# Fitting a minibinder to a bacterial PH domain

How can a small helical protein grip a surface of β-strands where oily side chains lie among charged and polar ones? It has to cover the oily groups without stranding the polar ones, which need new partners when they lose their water. The target here is a PH domain-containing protein from Bacteroidota, and the binder has 74 residues.

Target sequence: MFKKLFSSNKSVLSNAEVEAAMTTVDGVKLGESDDMLLYGGFQELNDYLFFEALFVSKKSFKTMDGATIIFKSSKGDLTLPSSIQEFECEYAKPLQRHVAQVSFDIDKSGIKKIQAKSYDSVEFKVKKKVFNLLNVK

Starting binder: SLDRRRIREIIDELYEKNYEILRNSSNSFMQAALIKMEEVMREVSDDEEKLSFLISLDKIVERYLKEGFFSNPI

A model of the two together, with the target as the first chain:
Amino acid sequence: MFKKLFSSNKSVLSNAEVEAAMTTVDGVKLGESDDMLLYGGFQELNDYLFFEALFVSKKSFKTMDGATIIFKSSKGDLTLPSSIQEFECEYAKPLQRHVAQVSFDIDKSGIKKIQAKSYDSVEFKVKKKVFNLLNVK
Amino acid sequence: SLDRRRIREIIDELYEKNYEILRNSSNSFMQAALIKMEEVMREVSDDEEKLSFLISLDKIVERYLKEGFFSNPI
């Protein structure tokens, strides 16, 4: 009969389909945009506190100059610097997404603000890229 | 009563063990933990405080090597 021309014609997975394909995520969903999913959790190392972010993104990023995440609220912003300077995404072909785990420095008051989900949006700045995500409920 | 020599020996053992693990990892948390460990070793003068940090670090590093933080995101 005929030859198939395809497999490369498959549509890109939606964020919902990506989330369904992920088997385990220990973090809590904290934000979403068309381009990016954000999950997060916290890690304590004695008196040092970290916000551990998992970015699942249609677009890649990398840096040697760190990055910043900002939880924006009408009552004030929470700005967290990345704990290290150099990191990059790894492409997850089954998800059709670039994935990165990035640690940010945080304190107890910052943790409470994120856990309360009192922010409206999240801004992630890395090099010349800015990702804006809406809070999730 | 606490043996100060024994405390310093444990500090050295935990530091050397975790230094090798952390420096050889490309993971963001492991690199962040290395930075904090070096800061503690440099800035903290109290050996009991150093030991407390290194015990906590050793446990977290061991758990992370076994499980990761975001296990199986795929």
């Amino acid at each position: 009969m005929f030859k198939k021309l395809f497999s490369s014609n498959k549509s890109v997975l939606s964020n919902a389909e990506v989330e369904a394909a992920m088997t385990t995520v220990d973090g809590v969903k904290l934000g979403e945009s068309d381009d990016m999913l954000l999950y997060g959790g916290f890690q304590e190392l004695n008196d040092y506190l970290f916000f551990e972010a998992l970015f699942v993104s249609k677009k890649s990023f990398k840096t040697m100059d760190g990055a910043t995440i900002i939880f924006k609220s009408s009552k004030g912003d929470l700005t967290l610097p990345s704990s290290i300077q150099e990191f990059e995404c790894e492409y997850a072909k089954p998800l059709q997404r670039h994935v990165a785990q990035v640690s940010f420095d945080i304190d107890k008051s910052g943790i409470k603000k994120i856990q309360a989900k009192s922010y409206d949006s999240v801004e992630f700045k890395v090099k010349k890229k800015v990702f804006n995500l809406l809070n999730v409920k | 009563s606490l043996d100060r020599r024994r405390i310093r020996e444990i500090i050295d053992e935990l530091y050397e063990k975790n230094y090798e693990i952390l420096r050889n990892s490309s993971n963001s948390f492991m690199q962040a933990a290395l930075i904090k460990m070096e800061e503690v070793m440099r800035e903290v003068s109290d050996d009991e405080e150093k030991l407390s940090f290194l015990i906590s670090l050793d446990k977290i590093v061991e758990r992370y090597l076994k499980e990761g933080f975001f296990s199986n995101p795929i």

Every structure below is computed, and every binding outcome is inferred from those structures, not measured. Each step starts from the best design so far. Mutated residues always belong to the binder, and the residues they touch belong to the target.

## Helix 3 and the aromatic contacts

Problem: Tyr64, in helix 3, grazes target Gln101. Is predicted binding worse or better with serine in its place?

Solution: Worse. Ser64 only brushes Gln43, although binder Ser28 gains a hydrogen bond to target Ser103. These contacts do not explain the loss. Tyrosine stays.

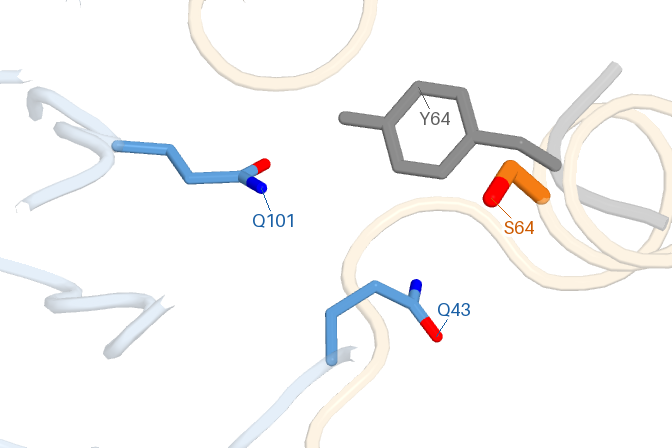
Serine in place of Tyr64 near target Gln43 and Gln101, with the old side chain gray, the new one orange and target residues blue. Only one of the repeated predictions is pictured each time, with dashes for its possible hydrogen bonds; only those that persist from model to model count as bonds in the text.

Problem: In helix 3, Ile60 rests against Gln43 and Leu45, and Arg63 hydrogen-bonds to Gln43. Claim: with methionine in place of Ile60 and valine in place of Arg63, predicted binding is about equal. True or false?

Solution: False; it is worse, and both mutations are dropped. Met60 hardly reaches Leu45, and Val63 has no lasting contact. Looser packing, the missing hydrogen bond or both may be responsible.

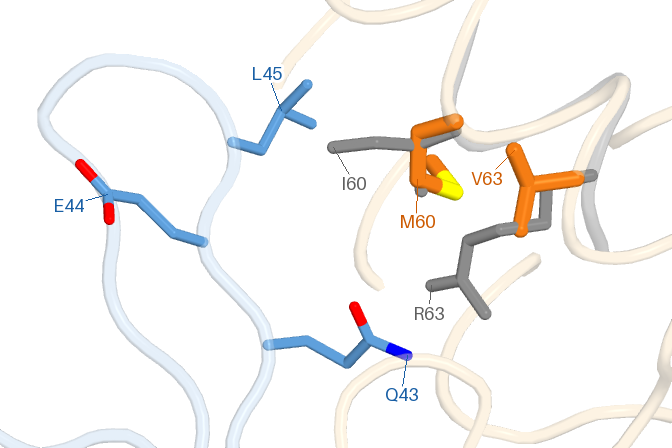
Methionine in place of Ile60 and valine in place of Arg63, with target Gln43, Glu44 and Leu45.

Problem: Phe29, in helix 2, lies against Gln43, Phe50 and Glu52, and its backbone hydrogen-bonds to Ser103. Phe70, in the tail loop, nestles among Val25, Gly27, Tyr39, Gly40, Glu52, Leu54 and Gln101. With valine in place of Phe29 and methionine in place of Phe70, how well is the binder expected to bind?

Solution: Probably far less well, so neither is kept. No reliable bound arrangement emerges. Removing both rings plausibly leaves too much space unfilled, though their effects cannot be separated.

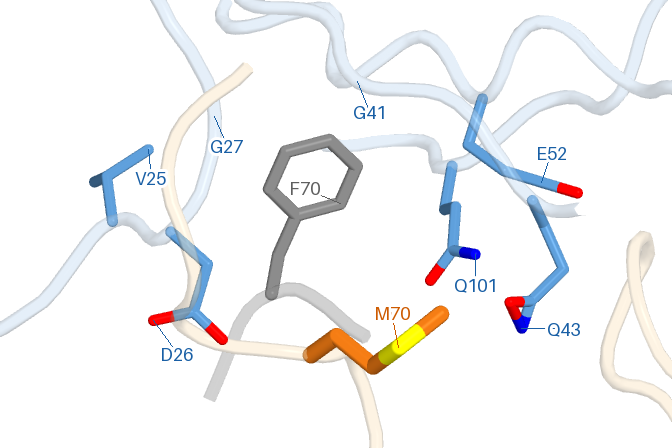
Methionine in place of Phe70, overlaid on the earlier pose, with target residues including Val25, Gly27, Glu52 and Gln101.

Problem: Ser56, in helix 3, skims Leu45 and Asn46, while Phe69, in the tail, leans on Gln101. True or false: leucine in place of Ser56 and histidine in place of Phe69 would boost predicted affinity.

Solution: False; predicted affinity falls sharply, and the pair is discarded. The binder's placement becomes uncertain. Leucine may crowd its neighbors, or the more polar histidine may pack poorly.

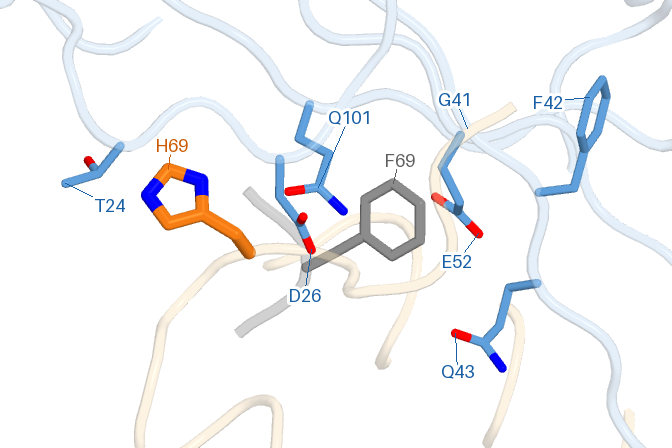
Histidine in place of Phe69, with target residues including Gly41, Phe42, Glu52 and Gln101.

## Helix 2 and the tail loop

Problem: Glu39, in helix 2, lightly touches Tyr48, and Pro73, in the tail, grazes Met22, Thr23 and Leu95. Is modelled binding worse or better with lysine in place of Glu39 and isoleucine in place of Pro73?

Solution: Better, and both join the best design so far. Lys39 still only brushes Tyr48, and Ile73 has no stable contact. Elsewhere, binder Ser28 gains a hydrogen bond to target Ser103, binder Ile35 meets target Ile84, and binder Lys36 forms a salt bridge with target Asp105. The benefit seems indirect: removing Glu39 might free the nearby Lys36, or the tail might settle differently.

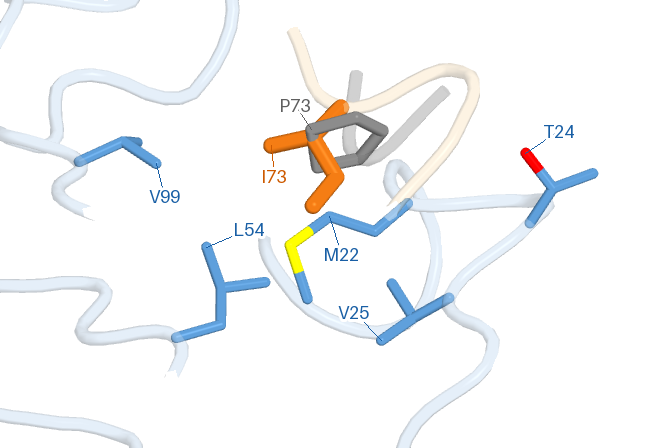
Isoleucine in place of Pro73, with target Met22, Thr24, Val25, Leu54 and Val99.

Problem: Ala33, in helix 2, just reaches Leu45, and Phe69 now rests on Gly41 and Glu52. Claim: proline in place of Ala33 and tyrosine in place of Phe69 leave predicted binding about equal. True or false?

Solution: False; it is far worse, and neither is kept. The model finds no dependable pose. Proline may disrupt the helix, or tyrosine's hydroxyl may fit badly.

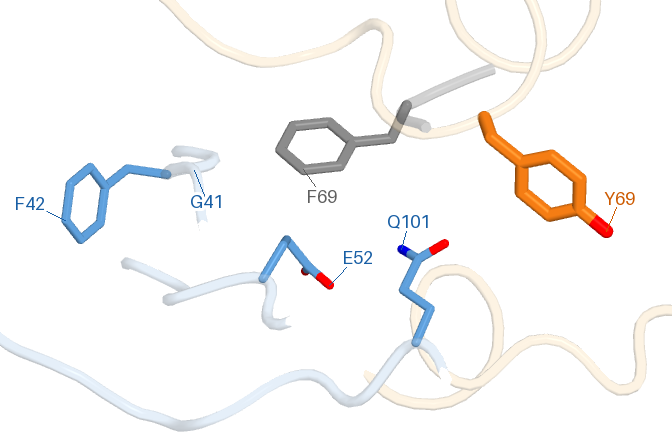
Tyrosine in place of Phe69, overlaid on the earlier pose, with target Gly41, Phe42, Glu52 and Gln101.

Problem: Lys36, in helix 2, lies along Tyr48 and Phe50 and pairs with Asp105. With tryptophan in its place, how well is the binder expected to bind?

Solution: Probably much less well, so lysine stays. No convincing complex is predicted. Tryptophan cannot form the salt bridge and may be too bulky here.

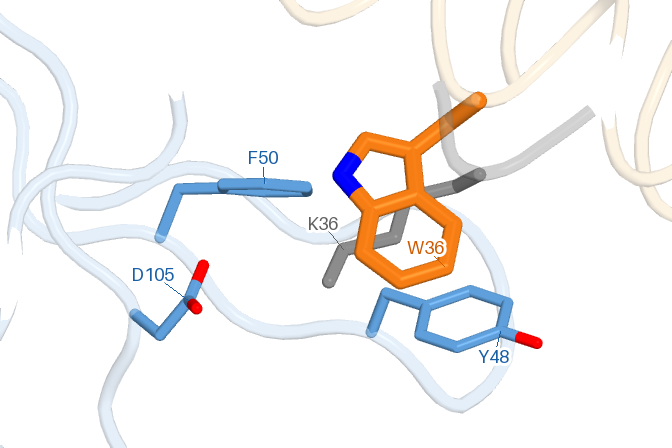
Tryptophan in place of Lys36, with target Tyr48, Phe50 and Asp105.

Problem: True or false: glycine in place of that same Lys36, beside Tyr48, Phe50 and Asp105, would raise computed affinity.

Solution: False; computed affinity drops steeply, and lysine stays. The pose is again uncertain. Glycine removes the side chain and tends to loosen helices. Together, the two replacements suggest that this spot suits a slender hydrocarbon chain ending in a positive charge.

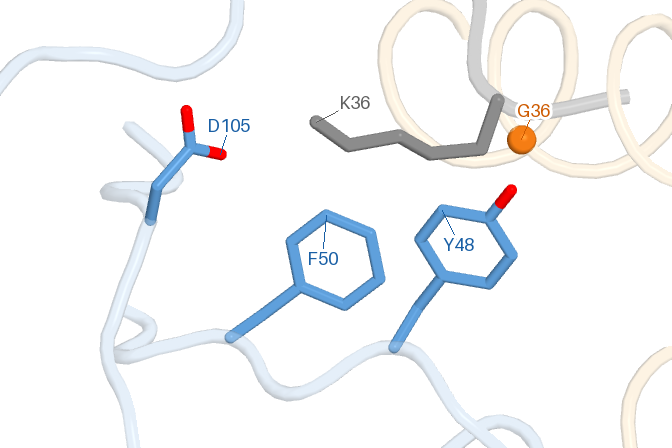
Glycine in place of Lys36, with target Tyr48, Phe50 and Asp105.

## Around the start of helix 2

Problem: Gln31, in helix 2, sits against Ile84, while the terminal Ile74 has no regular partner. Is predicted binding worse or better with isoleucine in place of Gln31 and arginine in place of Ile74?

Solution: Worse, so both are dropped. Ile31 still meets Ile84, and Arg74 remains free. Target Gln101 gains packing and a hydrogen bond with binder Ser28 but loses binder Phe70, and binder Ile35 leaves target Ile84. This rearrangement may account for the loss.

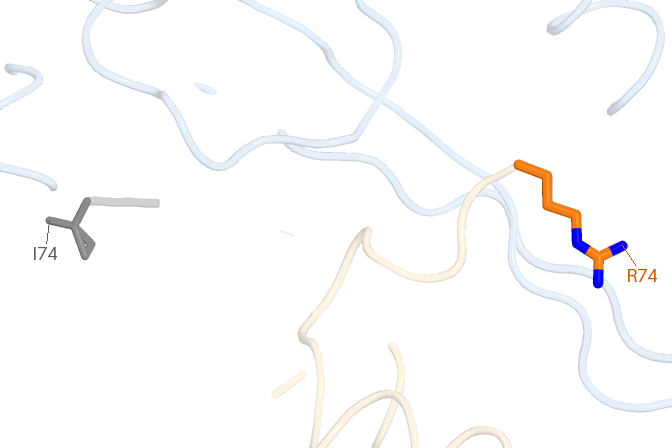
Arginine in place of Ile74, with the old binder overlaid on the new pose and no target residue near enough to draw.

Problem: Ser28, in helix 2, touches Val102 and hydrogen-bonds to the backbone and side chain of Ser103. Phe53, in helix 3, covers Leu45, Asn46 and Tyr48. Claim: valine in place of Ser28 and histidine in place of Phe53 leave modelled binding about equal. True or false?

Solution: False; it is far worse, and neither is retained. The binder cannot be placed reliably. Valine lacks serine's hydroxyl and histidine is less oily than phenylalanine, so either could be responsible.

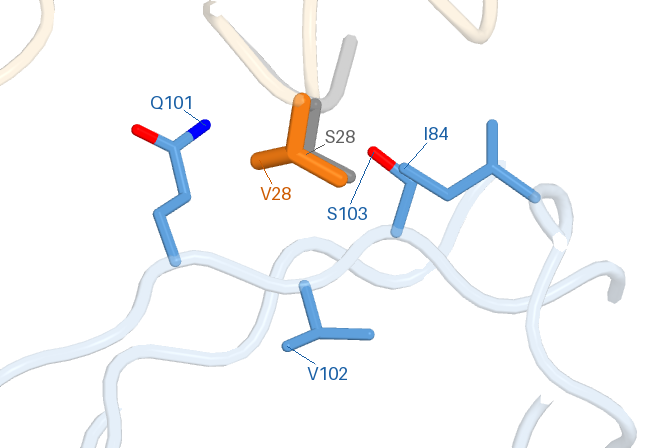
Valine in place of Ser28, overlaid on the earlier pose, with target Ile84, Gln101, Val102 and Ser103.

Problem: Asn27, in the loop before helix 2, hydrogen-bonds to Gln101. With serine in its place, how well is the binder expected to bind?

Solution: Probably less well, so asparagine stays. Ser27 makes no consistent contact, perhaps because it is too short. Binder Ser28 also loses a hydrogen bond to target Ser103, while binder Ile35 and Phe70 lose target Ile84 and Val25, respectively.

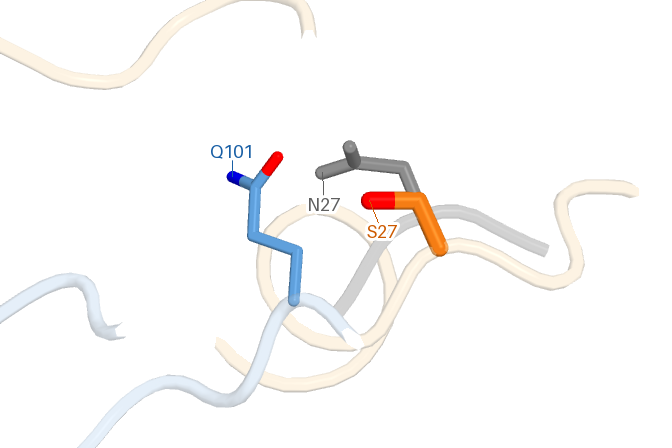
Serine in place of Asn27, with target Gln101.

Problem: Gln31 rests on Ile84. True or false: asparagine in its place would boost predicted affinity.

Solution: False; predicted affinity goes down, and glutamine stays. Asn31 still meets Ile84, and binder Phe70 gains target Asp26, but binder Ile35 loses Ile84. That also happens in the variant with isoleucine at 31, so the longer glutamine may support the neighboring packing.

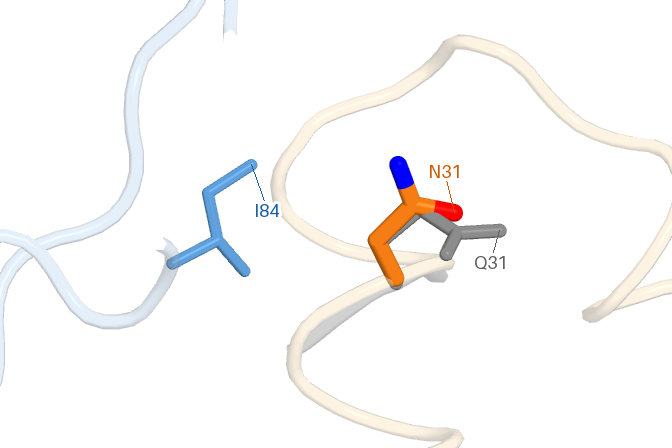
Asparagine in place of Gln31, with target Ile84.

## The helices over the target's strands

Problem: Phe29 contacts Gln43, Phe50 and Glu52, with a backbone hydrogen bond to Ser103. Met37, also in helix 2, has no lasting target contact. Is computed binding worse or better with leucine in place of each?

Solution: Better, and both enter the best design so far. Leu29 keeps the same contacts, Leu37 stays clear of the target, and binder Ser56 now presses against target Asn46 and hydrogen-bonds to its backbone. Position 29 apparently needs no aromatic ring. Either mutation may help seat the helices.

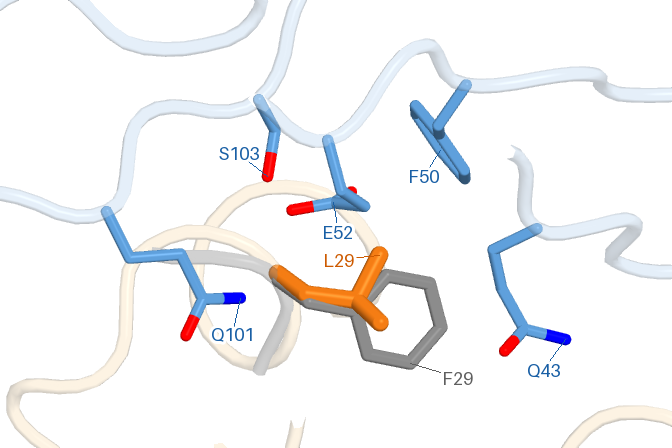
Leucine in place of Phe29, with target Gln43, Phe50, Glu52, Gln101 and Ser103.

Problem: Ser28 touches Val102 and hydrogen-bonds to Ser103. Claim: with alanine in its place, predicted binding is about equal. True or false?

Solution: False; it is worse, and serine stays. Ala28 rests on Gln101 without the hydrogen bonds, although binder Lys39 and Val40 gain packing against target Tyr48. Since only a hydroxyl is removed, its bonding is probably what matters.

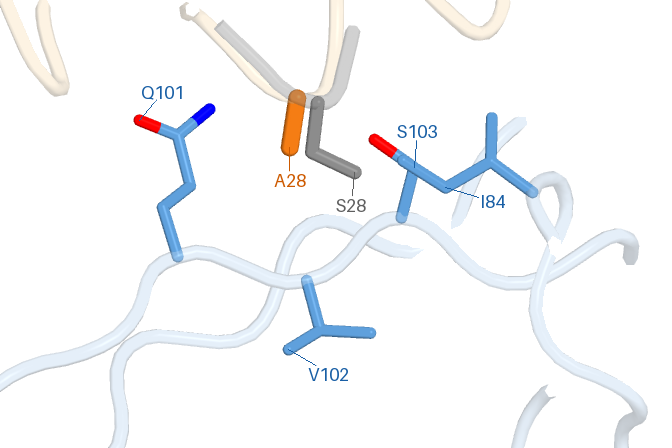
Alanine in place of Ser28, with target Ile84, Gln101, Val102 and Ser103.

Problem: Ala32, in helix 2, sits on Phe50, and Phe70 now contacts Gly27, Gly40, Ala53, Leu54 and Gln101. With glycine in place of Ala32 and leucine in place of Phe70, how well is the binder expected to bind?

Solution: Probably far less well, so both are discarded. Gly32 merely grazes Phe50, Ser83 and Ile84, and Leu70 packs only against Glu52. Binder Ser28 loses a hydrogen bond to target Ser103, while binder Val40 gains target Tyr48. Leucine seems unable to fill the ring's space, and glycine may also weaken the helix.

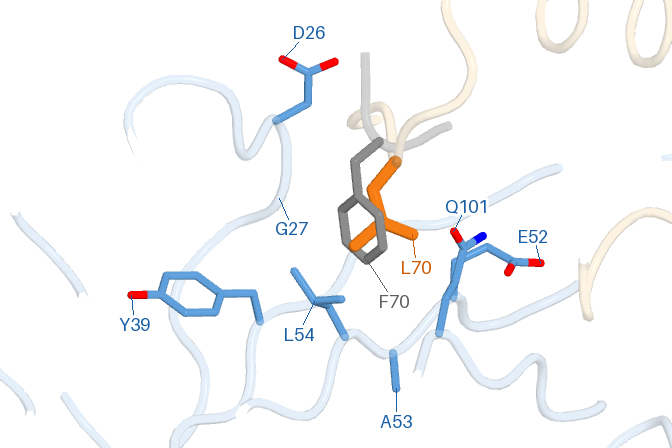
Leucine in place of Phe70, with target residues including Gly27, Glu52, Ala53, Leu54 and Gln101.

Problem: Ile60, in helix 3, lies against Gln43 and Leu45. True or false: leucine in its place would raise predicted affinity.

Solution: True; predicted affinity goes up, and leucine is kept. Leu60 packs against Leu45 alone. Binder Phe70 gains target Tyr39, while binder Ser56 loses its hydrogen bond to target Asn46. The contacts give no clear explanation, but leucine's branching may fit here better than that of isoleucine.

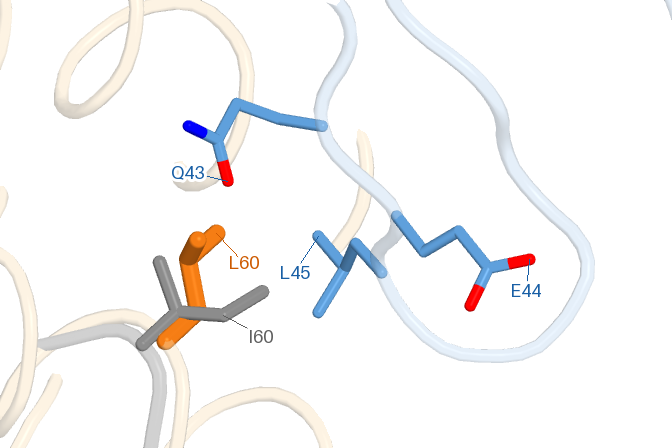
Leucine in place of Ile60, with target Gln43, Glu44 and Leu45.

## The whole interface

The best design overall carries leucine in place of Phe29, Met37 and Ile60, lysine in place of Glu39, and isoleucine in place of Pro73. It is predicted to bind far better than the starting binder, with a confidently modelled interface.

Final binder: SLDRRRIREIIDELYEKNYEILRNSSNSLMQAALIKLEKVMREVSDDEEKLSFLISLDKLVERYLKEGFFSNII

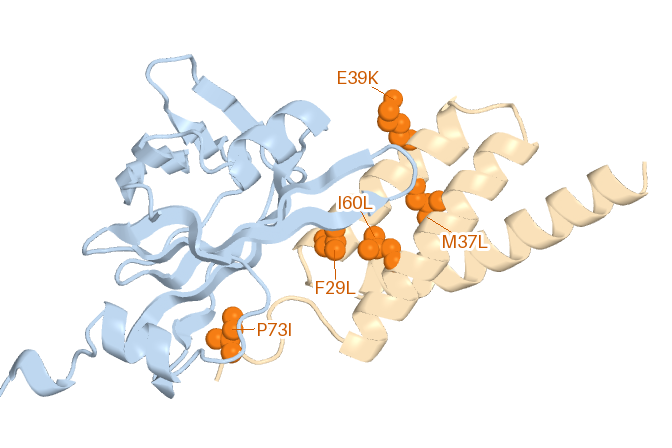
The final complex, with the target pale blue, the binder pale orange and side chains that differ from the start as orange spheres.

The predictions favor polar groups that reach particular partners: binder Asn27 to target Gln101, the hydroxyl of binder Ser28 to target Ser103, and binder Lys36 across target Tyr48 and Phe50 to Asp105. Beside target Ile84, they favor glutamine at binder position 31, with Ile35 packing alongside.

They also favor well-fitted hydrophobic side chains. Binder Leu29 and Ala32 cover target Phe50; binder Phe53, Leu57 and Leu60 surround target Leu45; and the ring of binder Phe70 lies among target Val25, Tyr39, Gly40 and Leu54. Of these binder residues, only Leu60 is supported by a mutation made alone.

The predictions argue against shortening binder residues 27 or 31, removing the hydroxyl at 28, trading Lys36 for tryptophan or glycine, and putting serine at 64. Paired mutations also suggest avoiding proline or glycine within helix 2, and taking care before replacing binder Phe53, Arg63, Phe69 or Phe70.